# Designing a minibinder for a Lactobacillus DUF2479 domain-containing protein

The binder covers a surface of strands and loops on the target, a DUF2479 domain-containing protein from Lactobacillus. This surface offers three tryptophans, several lysines and a strand edge leading into a proline-phenylalanine loop.

Target sequence: MADLILSTNKAYSNAELIRVRQDDYGQTITALITDKTNSPIDLSKAEVSFNVKDWSGDVISDKATGDVSGNATYAINKSVALATGSAWFEIKNNDQKVATQSFWIQVMEAAEKVVQMADPFGGVSTN

Starting binder, 63 residues: SLRRRAIAAVKRVEPNIEVLRVFIDDDAADPKIVFIAMYVKSTDTGEPYYIIFNHVRKPGEDN

The predicted pose of the binder on its target:
């Protein structure tokens, strides 16, 4: 099963969170990639990459895989040091390159608590 | 700035924190959506933790 669902179009949703450990062998991150109609996108002929922007603004990128059912999979490996930050997949076909929604990736050193909050800029006031 | 406004907004919801770091990044698929994370400390307990949320920019809203 996919760890999360990511759209290549627009989506307003609560922040998604994936926690990883730096040195776990065989750990993967799998996302179901959908279009604007929530239909899975066939990724079997696409070049798929996994990307993270860390707190300093640097982007780390690495190769991922995609299947006919719309699953993008990134295998965590020691060659690329992941950082805590915002992550997304990119899908490249012949004529286009598209990015997915971003999610939060936390590289765990300690079991720090994460609170997911509704947008505190908030709802519309009738005043 | 969005950074300053985000801190104020979060403190309205959770006033008993000290904000230590702020991370702001546009959503990769839709730049009207901003991913915001804060590393905070509870002023009551001293416990450090993260607060994360998405924000949809209003028309004309800048960084």
């Amino acid at each position: 099963m996919a760890d999360l669902i990511l759209s290549t179009n627009k989506a307003y949703s609560n922040a998604e969170l994936i926690r990883v450990r730096q040195d776990d062998y065989g750990q993967t991150i799998t996302a179901l990639i959908t279009d604007k109609t929530n239909s899975p996108i066939d990724l079997s002929k696409a070049e798929v990459s996994f990307n993270v922007k860390d707190w300093s603004g640097d982007v780390i990128s690495d190769k991922a895989t995609g299947d006919v059912s719309g699953n993008a999979t990134y295998a965590i490996n020691k060659s690329v040091a992941l950082a805590t930050g915002s992550a997304w997949f990119e899908i490249k076909n012949n004529d286009q390159k598209v990015a997915t929604q971003s999610f939060w990736i936390q590289v765990m050193e300690a079991a720090e608590k994460v609170v997911q909050m509704a947008d505190p800029f908030g709802g519309v006031s009738t005043n | 700035s969005l950074r300053r406004r985000a801190i104020a907004a979060v403190k309205r919801v959770e006033p008993n924190i000290e904000v230590l770091r702020v991370f702001i990044d546009d959503d990769a698929a839709d730049p009207k959506i901003v991913f915001i994370a804060m590393y905070v400390k509870s002023t009551d307990t001293g416990e450090p933790y993260y607060i994360i949320f998405n924000h949809v920019r209003k028309p004309g809203e800048d960084n």

The binder's third strand pairs with target K113 to M117, its other strands cover target W55 and W104, and its helix meets target P120 and F121. All structures and outcomes here are computed, and none has been checked by experiment. Each mutant is built on and compared with the current lead, initially the starting binder.

## Mutant 1

Problem: What do F23M, A28E and N54K do together?

Solution: They are predicted to be very harmful. The original F23 rests against target K53, W55 and W104, while A28 and N54 hydrogen-bond to target S102 and S13. The mutant cannot be placed reliably, leaving the cause open.

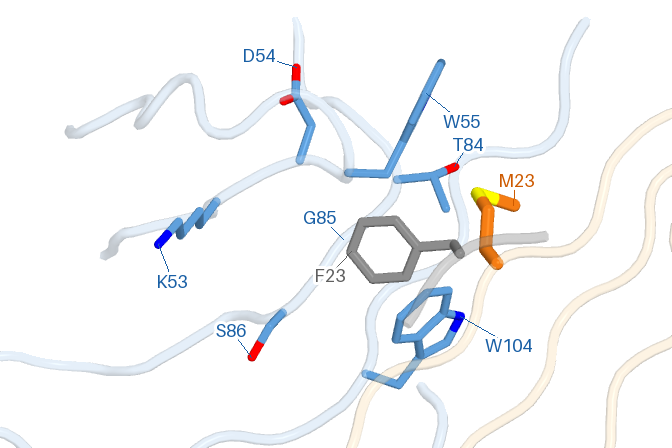
F23M near target K53, W55 and W104, with the old side chain gray, the new one orange and target residues blue. Throughout, dashed lines are the polar contacts of just the one model drawn; only those that persist from model to model count as bonds in the text.

## Mutant 2

Problem: How does F23M fare with A28P?

Solution: It scores below the current lead, with no dependable model of the complex. Proline lacks an amide hydrogen and restricts the backbone, which might disturb the binder loop's hydrogen bond to target S102.

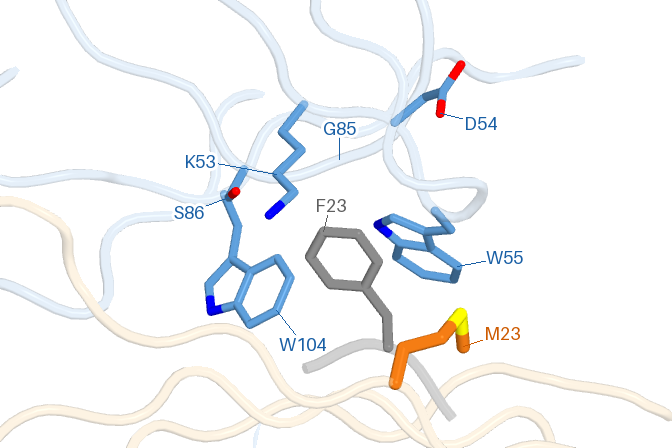
F23M beside target K53, W55, S86 and W104.

## Mutant 3

Problem: What follows from D27L, I51T and I52F?

Solution: The mutant is predicted to bind far worse. Both isoleucines belong to the pairing strand, I51 touching target M117 and I52 touching target W104 and V114. Added polarity or bulk could upset that fit, but the new arrangement is uncertain.

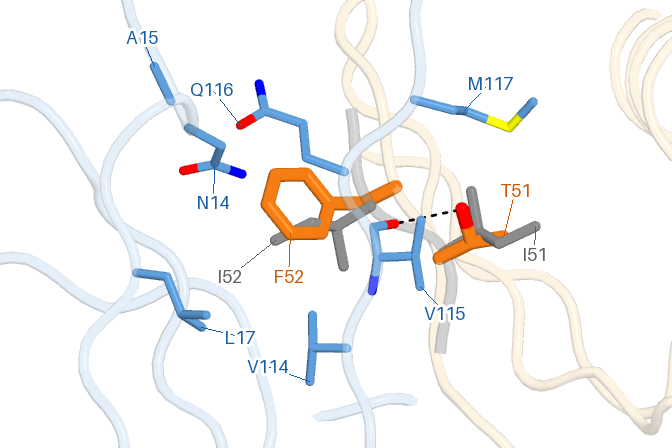
I52F and I51T near target A15, V114 and M117.

## Mutant 4

Problem: How do A9K and A28L compare?

Solution: They underperform in silico. In the helix, K9 retains alanine's contacts with target P120 and F121. L28, however, loses target W88 and the bond to target S102, making the loop the likelier culprit.

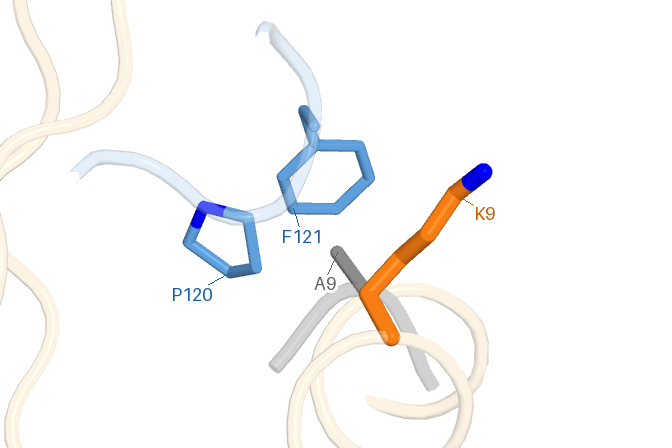
A9K beside target P120 and F121.

## Mutant 5

Problem: What happens with R5E, A28K and M38L?

Solution: This mutant scores above the current lead and replaces it. E5 still touches target F121, K28 preserves alanine's contacts with target W88 and S102, and L38 grazes target W55. Binder R21 gains a hydrogen bond to that tryptophan's backbone. No single substitution can take the credit.

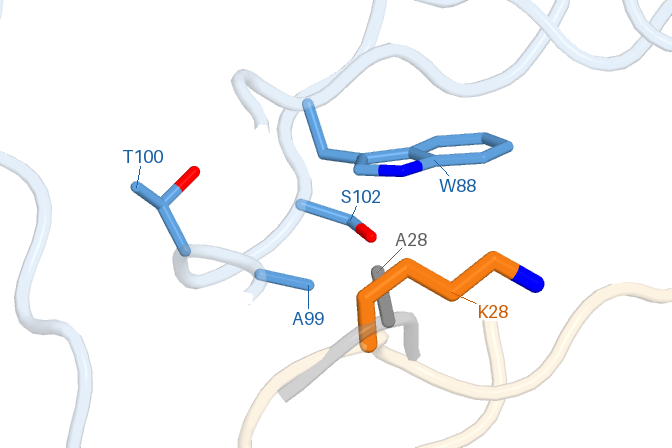
A28K near target W88, A99 and S102.

## Mutant 6

Problem: What is the effect of F23M, D25E and K28P?

Solution: Predicted binding is much worse. Of phenylalanine's broad contacts, M23 keeps only target W55. E25 retains the salt bridge to target K53 but loses target S86, and P28 forfeits the backbone bond to target S102.

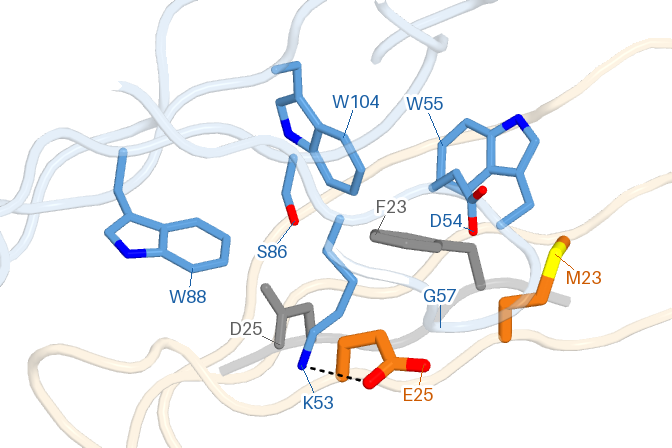
F23M and D25E near target K53, W55 and S86.

## Mutant 7

Problem: How does A6T fare with F23M?

Solution: The pair outperforms in silico and is carried forward. T6 only brushes target F121, and M23 again keeps just target W55, so the contacts do not readily explain the gain. Methionine's acceptance here suggests that D25E or K28P hurt the previous mutant.

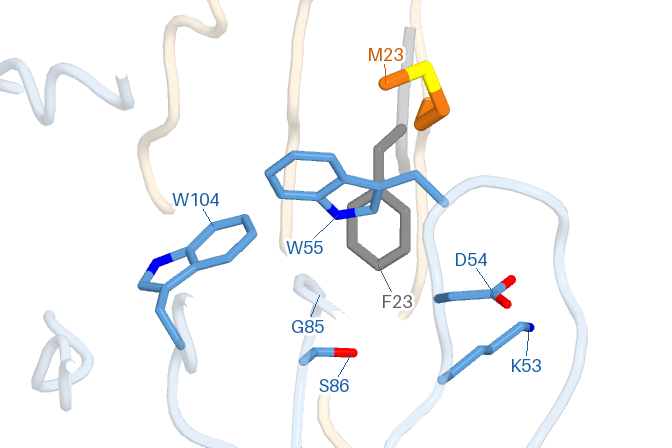
F23M among target K53, W55, G85 and W104.

## Mutant 8

Problem: What do M23W and K28D bring?

Solution: They score far below the current lead and give no trustworthy placement. Tryptophan may be too bulky beside target W55, or aspartate may suit target W88 less than lysine's long hydrocarbon stem does.

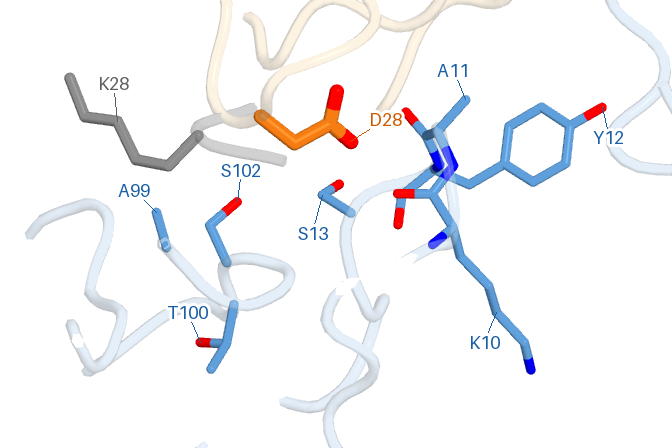
K28D with target K10, Y12, T100 and S102.

## Mutant 9

Problem: What comes of F35M, E47Q and H55Y?

Solution: The combination is predicted to be strongly harmful. On the second strand, M35 loses target A15. On the third, neutral Q47 gives up the salt bridge to target K113, and Y55 the hydrogen bond to target D119. These polar links plausibly secure the strand's two ends.

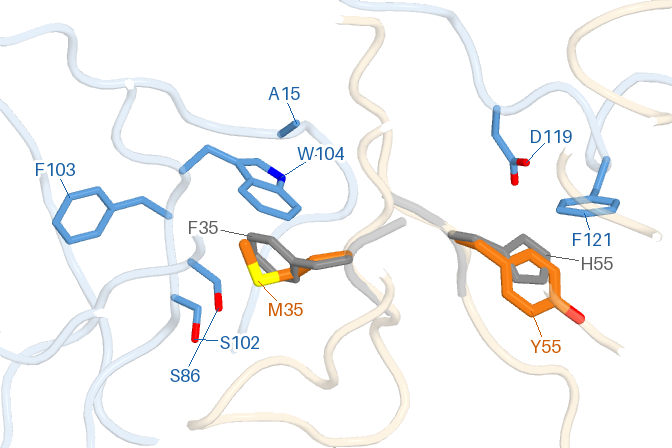
F35M and H55Y near target W104, D119 and F121.

## Mutant 10

Problem: How do D25I, K28R and Y50F perform?

Solution: They underperform badly in silico. F50 reproduces tyrosine's contacts, so suspicion falls elsewhere: uncharged I25 cannot form the salt bridge to target K53, and R28 reaches target A99 but loses the bond to target S102.

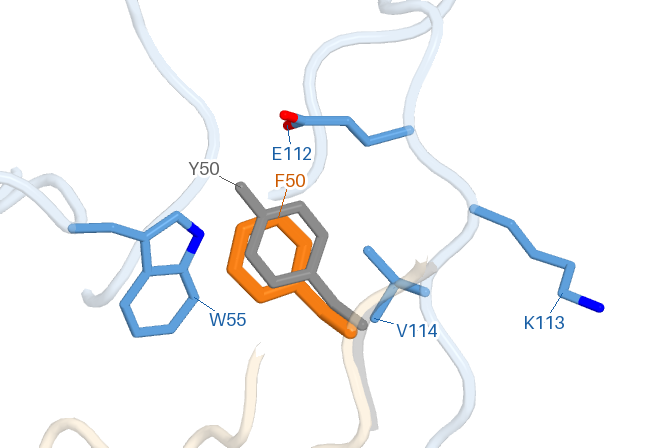
Y50F beside target W55, E112 and V114.

## Mutant 11

Problem: What happens with V34A, F35L and Y39R?

Solution: The mutant is predicted to bind better and becomes the current lead. The smaller L35 keeps target S102 and W104 while shedding phenylalanine's other partners. Binder positions 34 and 39 make no lasting target contact before or after. Binder K28 no longer sits near target K53, perhaps easing repulsion, though the individual contributions are unresolved.

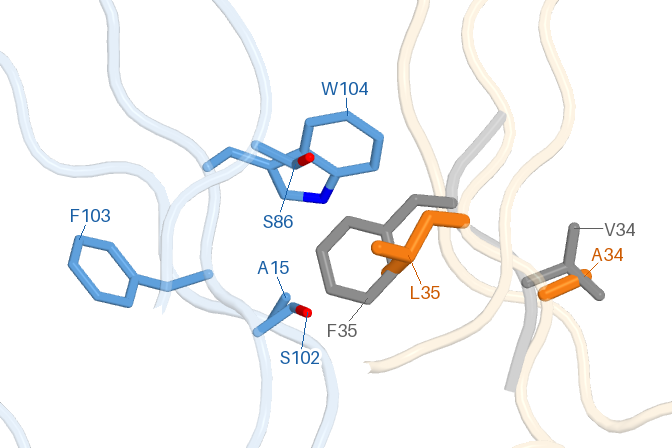
F35L and V34A near target S102, F103 and W104.

## Mutant 12

Problem: What do V10M, K28W and I33L do?

Solution: Together they are predicted to be harmful. M10 adds target P120, L33 stays on target A11, and W28 adds target A99. The extra packing may not repay the backbone bond to target S102 that W28 loses.

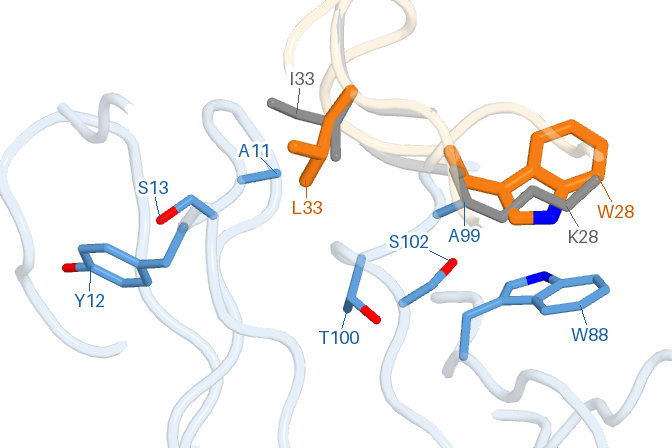
K28W and I33L near target A11, W88 and A99.

## Mutant 13

Problem: Where do D27E, E47H and F53D leave the design?

Solution: It scores far below the current lead. E27 keeps its hydrogen bond, but H47 loses the salt bridge to target K113. Where F53 lies across target M117, D119, P120 and F121, D53 hardly reaches them. A carboxylate probably suits this largely nonpolar patch poorly.

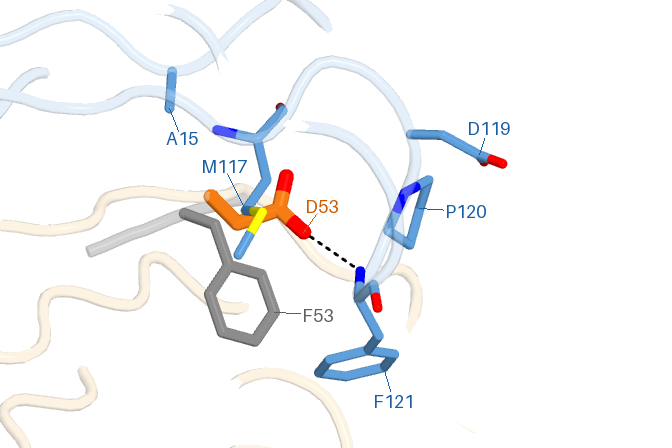
F53D near target M117, D119, P120 and F121.

## Mutant 14

Problem: What results from K28E, Y50W and N54K?

Solution: Modelled binding is far worse. E28 gains a salt bridge to target K53 but loses its bond to target S102. W50 finds no new partners, and K54 trades a hydrogen bond with target W104 for bonds to the target backbone. A new salt bridge is thus no guarantee of improvement.

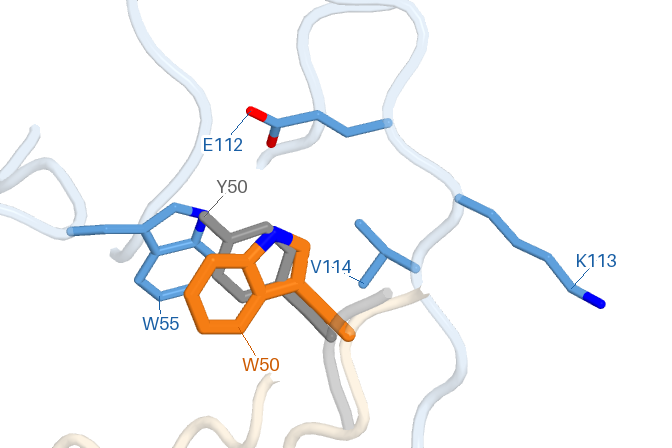
Y50W beside target W55, E112 and V114.

## Mutant 15

Problem: How do L2A, I51K and H55N fare?

Solution: They underperform in silico. N55 preserves the hydrogen bond to target D119, so the likelier costs are the short A2 losing target F121 and K51 placing a charge against nonpolar target M117.

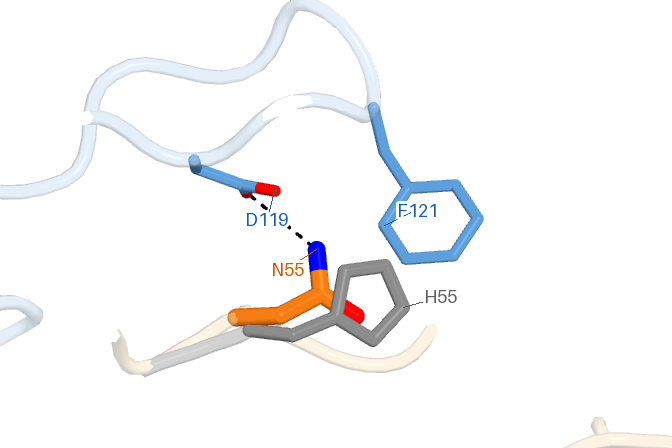
H55N beside target D119 and F121.

## Mutant 16

Problem: What is the effect of L2I, R21V and A29H?

Solution: The mutant is predicted to bind worse. H29 adds hydrogen bonds to the backbone of target T8 and N9, but I2 leaves target F121, and V21 cannot supply arginine's bond to target W55. The losses appear to outweigh the gain.

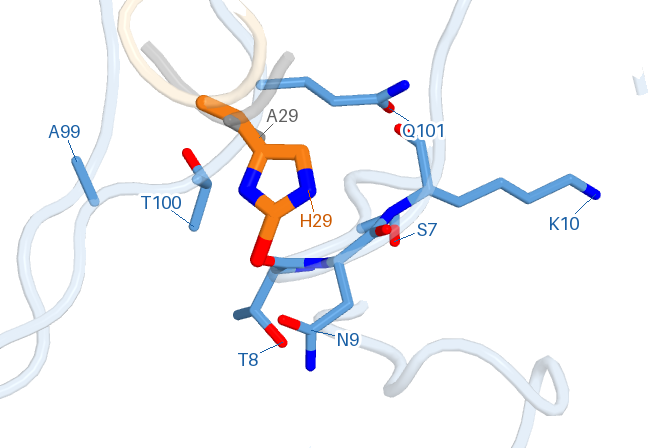
A29H near target T8, N9 and Q101.

## Mutant 17

Problem: What does K28D do alongside H55R?

Solution: The pair is predicted to be very harmful. The bonds from K28 to target S102 and from H55 to target D119 may be at stake, but the modelled complex is too uncertain to tell.

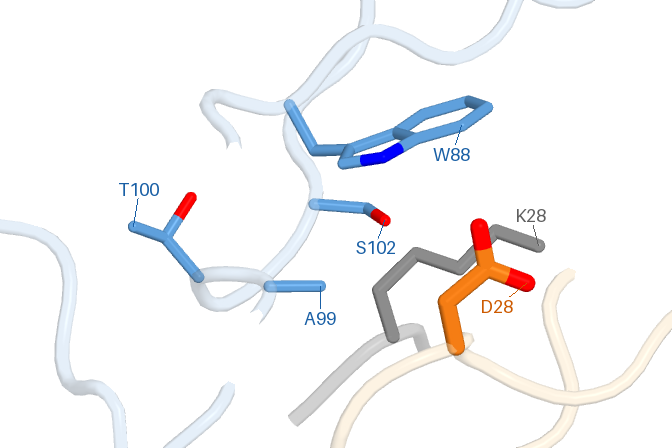
K28D near target W88, A99 and S102.

## Mutant 18

Problem: What follows from T6D, D27F and N54G?

Solution: The mutant scores far below the current lead, and its position is unresolved. Possible causes are a new charge beside target F121 and the removal of side chains that hydrogen-bond to target S102 and W104.

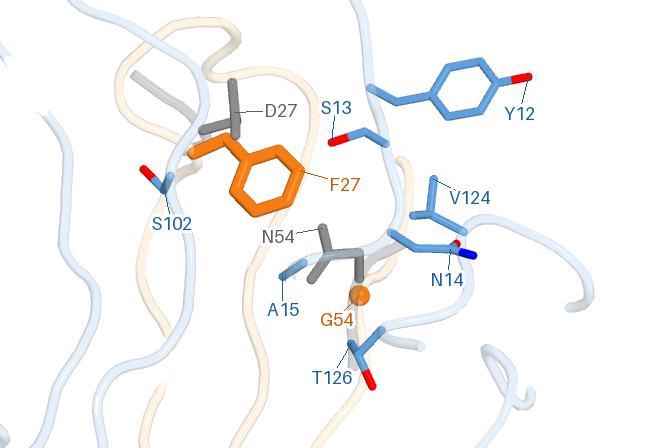
D27F and N54G with target Y12, S13, N14 and S102.

## Mutant 19

Problem: How do L2M and F53N perform?

Solution: Predicted binding is much worse. M2 loses target F121, while the small, polar N53 keeps target M117 and P120 but also loses that ring. Uncovering it is a plausible cause.

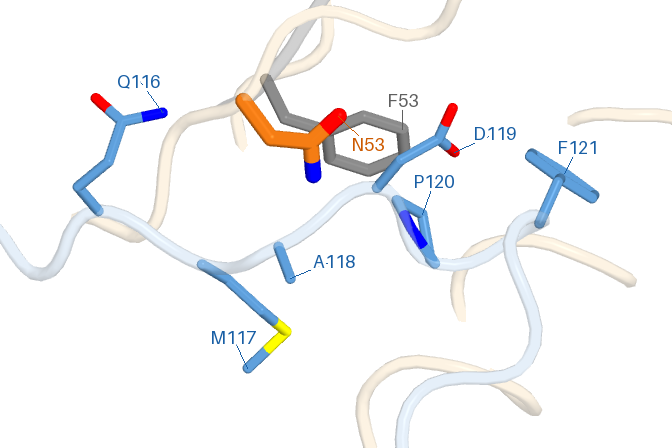
F53N near target M117, P120 and F121.

## What the target wants

Mutant 11 is the best design overall. It carries R5E, A6T, F23M, A28K, V34A, F35L, M38L and Y39R, has a confidently modelled interface, and is predicted to bind far better than the start.

Final sequence: SLRRETIAAVKRVEPNIEVLRVMIDDDKADPKIALIALRVKSTDTGEPYYIIFNHVRKPGEDN

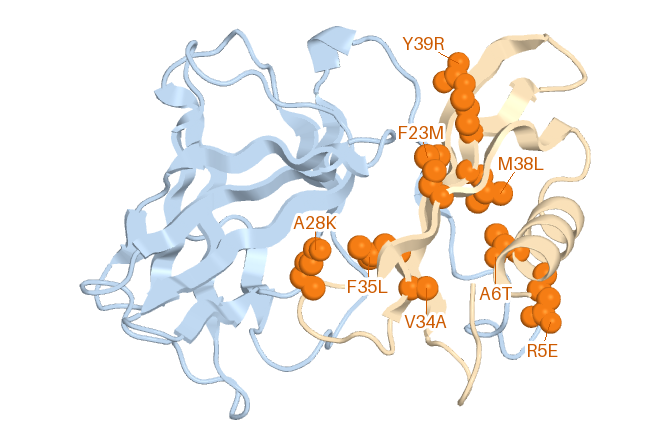
The final complex, with the target pale blue, the binder pale orange and side chains that differ from the start as orange spheres.

Every mutant combines substitutions, so preferences at single positions are inferences. The predictions favor a binder strand paired through Y50 and I52 with target K113, V115 and M117. They also favor nonpolar I51 against target M117, and L2 and F53 covering target F121. Over target W55 and W104, medium-sized nonpolar side chains such as the binder's M23 and L35 suffice.

Around this core, the predictions favor acidic D25 and E47 facing target K53 and K113, and hydrogen bonds from binder R21, D27, N54 and H55 to target W55, S102, W104 and D119, respectively. Binder position 28 appears to need its backbone bond to target S102, seen only with alanine and lysine. The changes to avoid are those that disturb this loop, remove the salt bridges or put polar side chains at binder positions 51 and 53.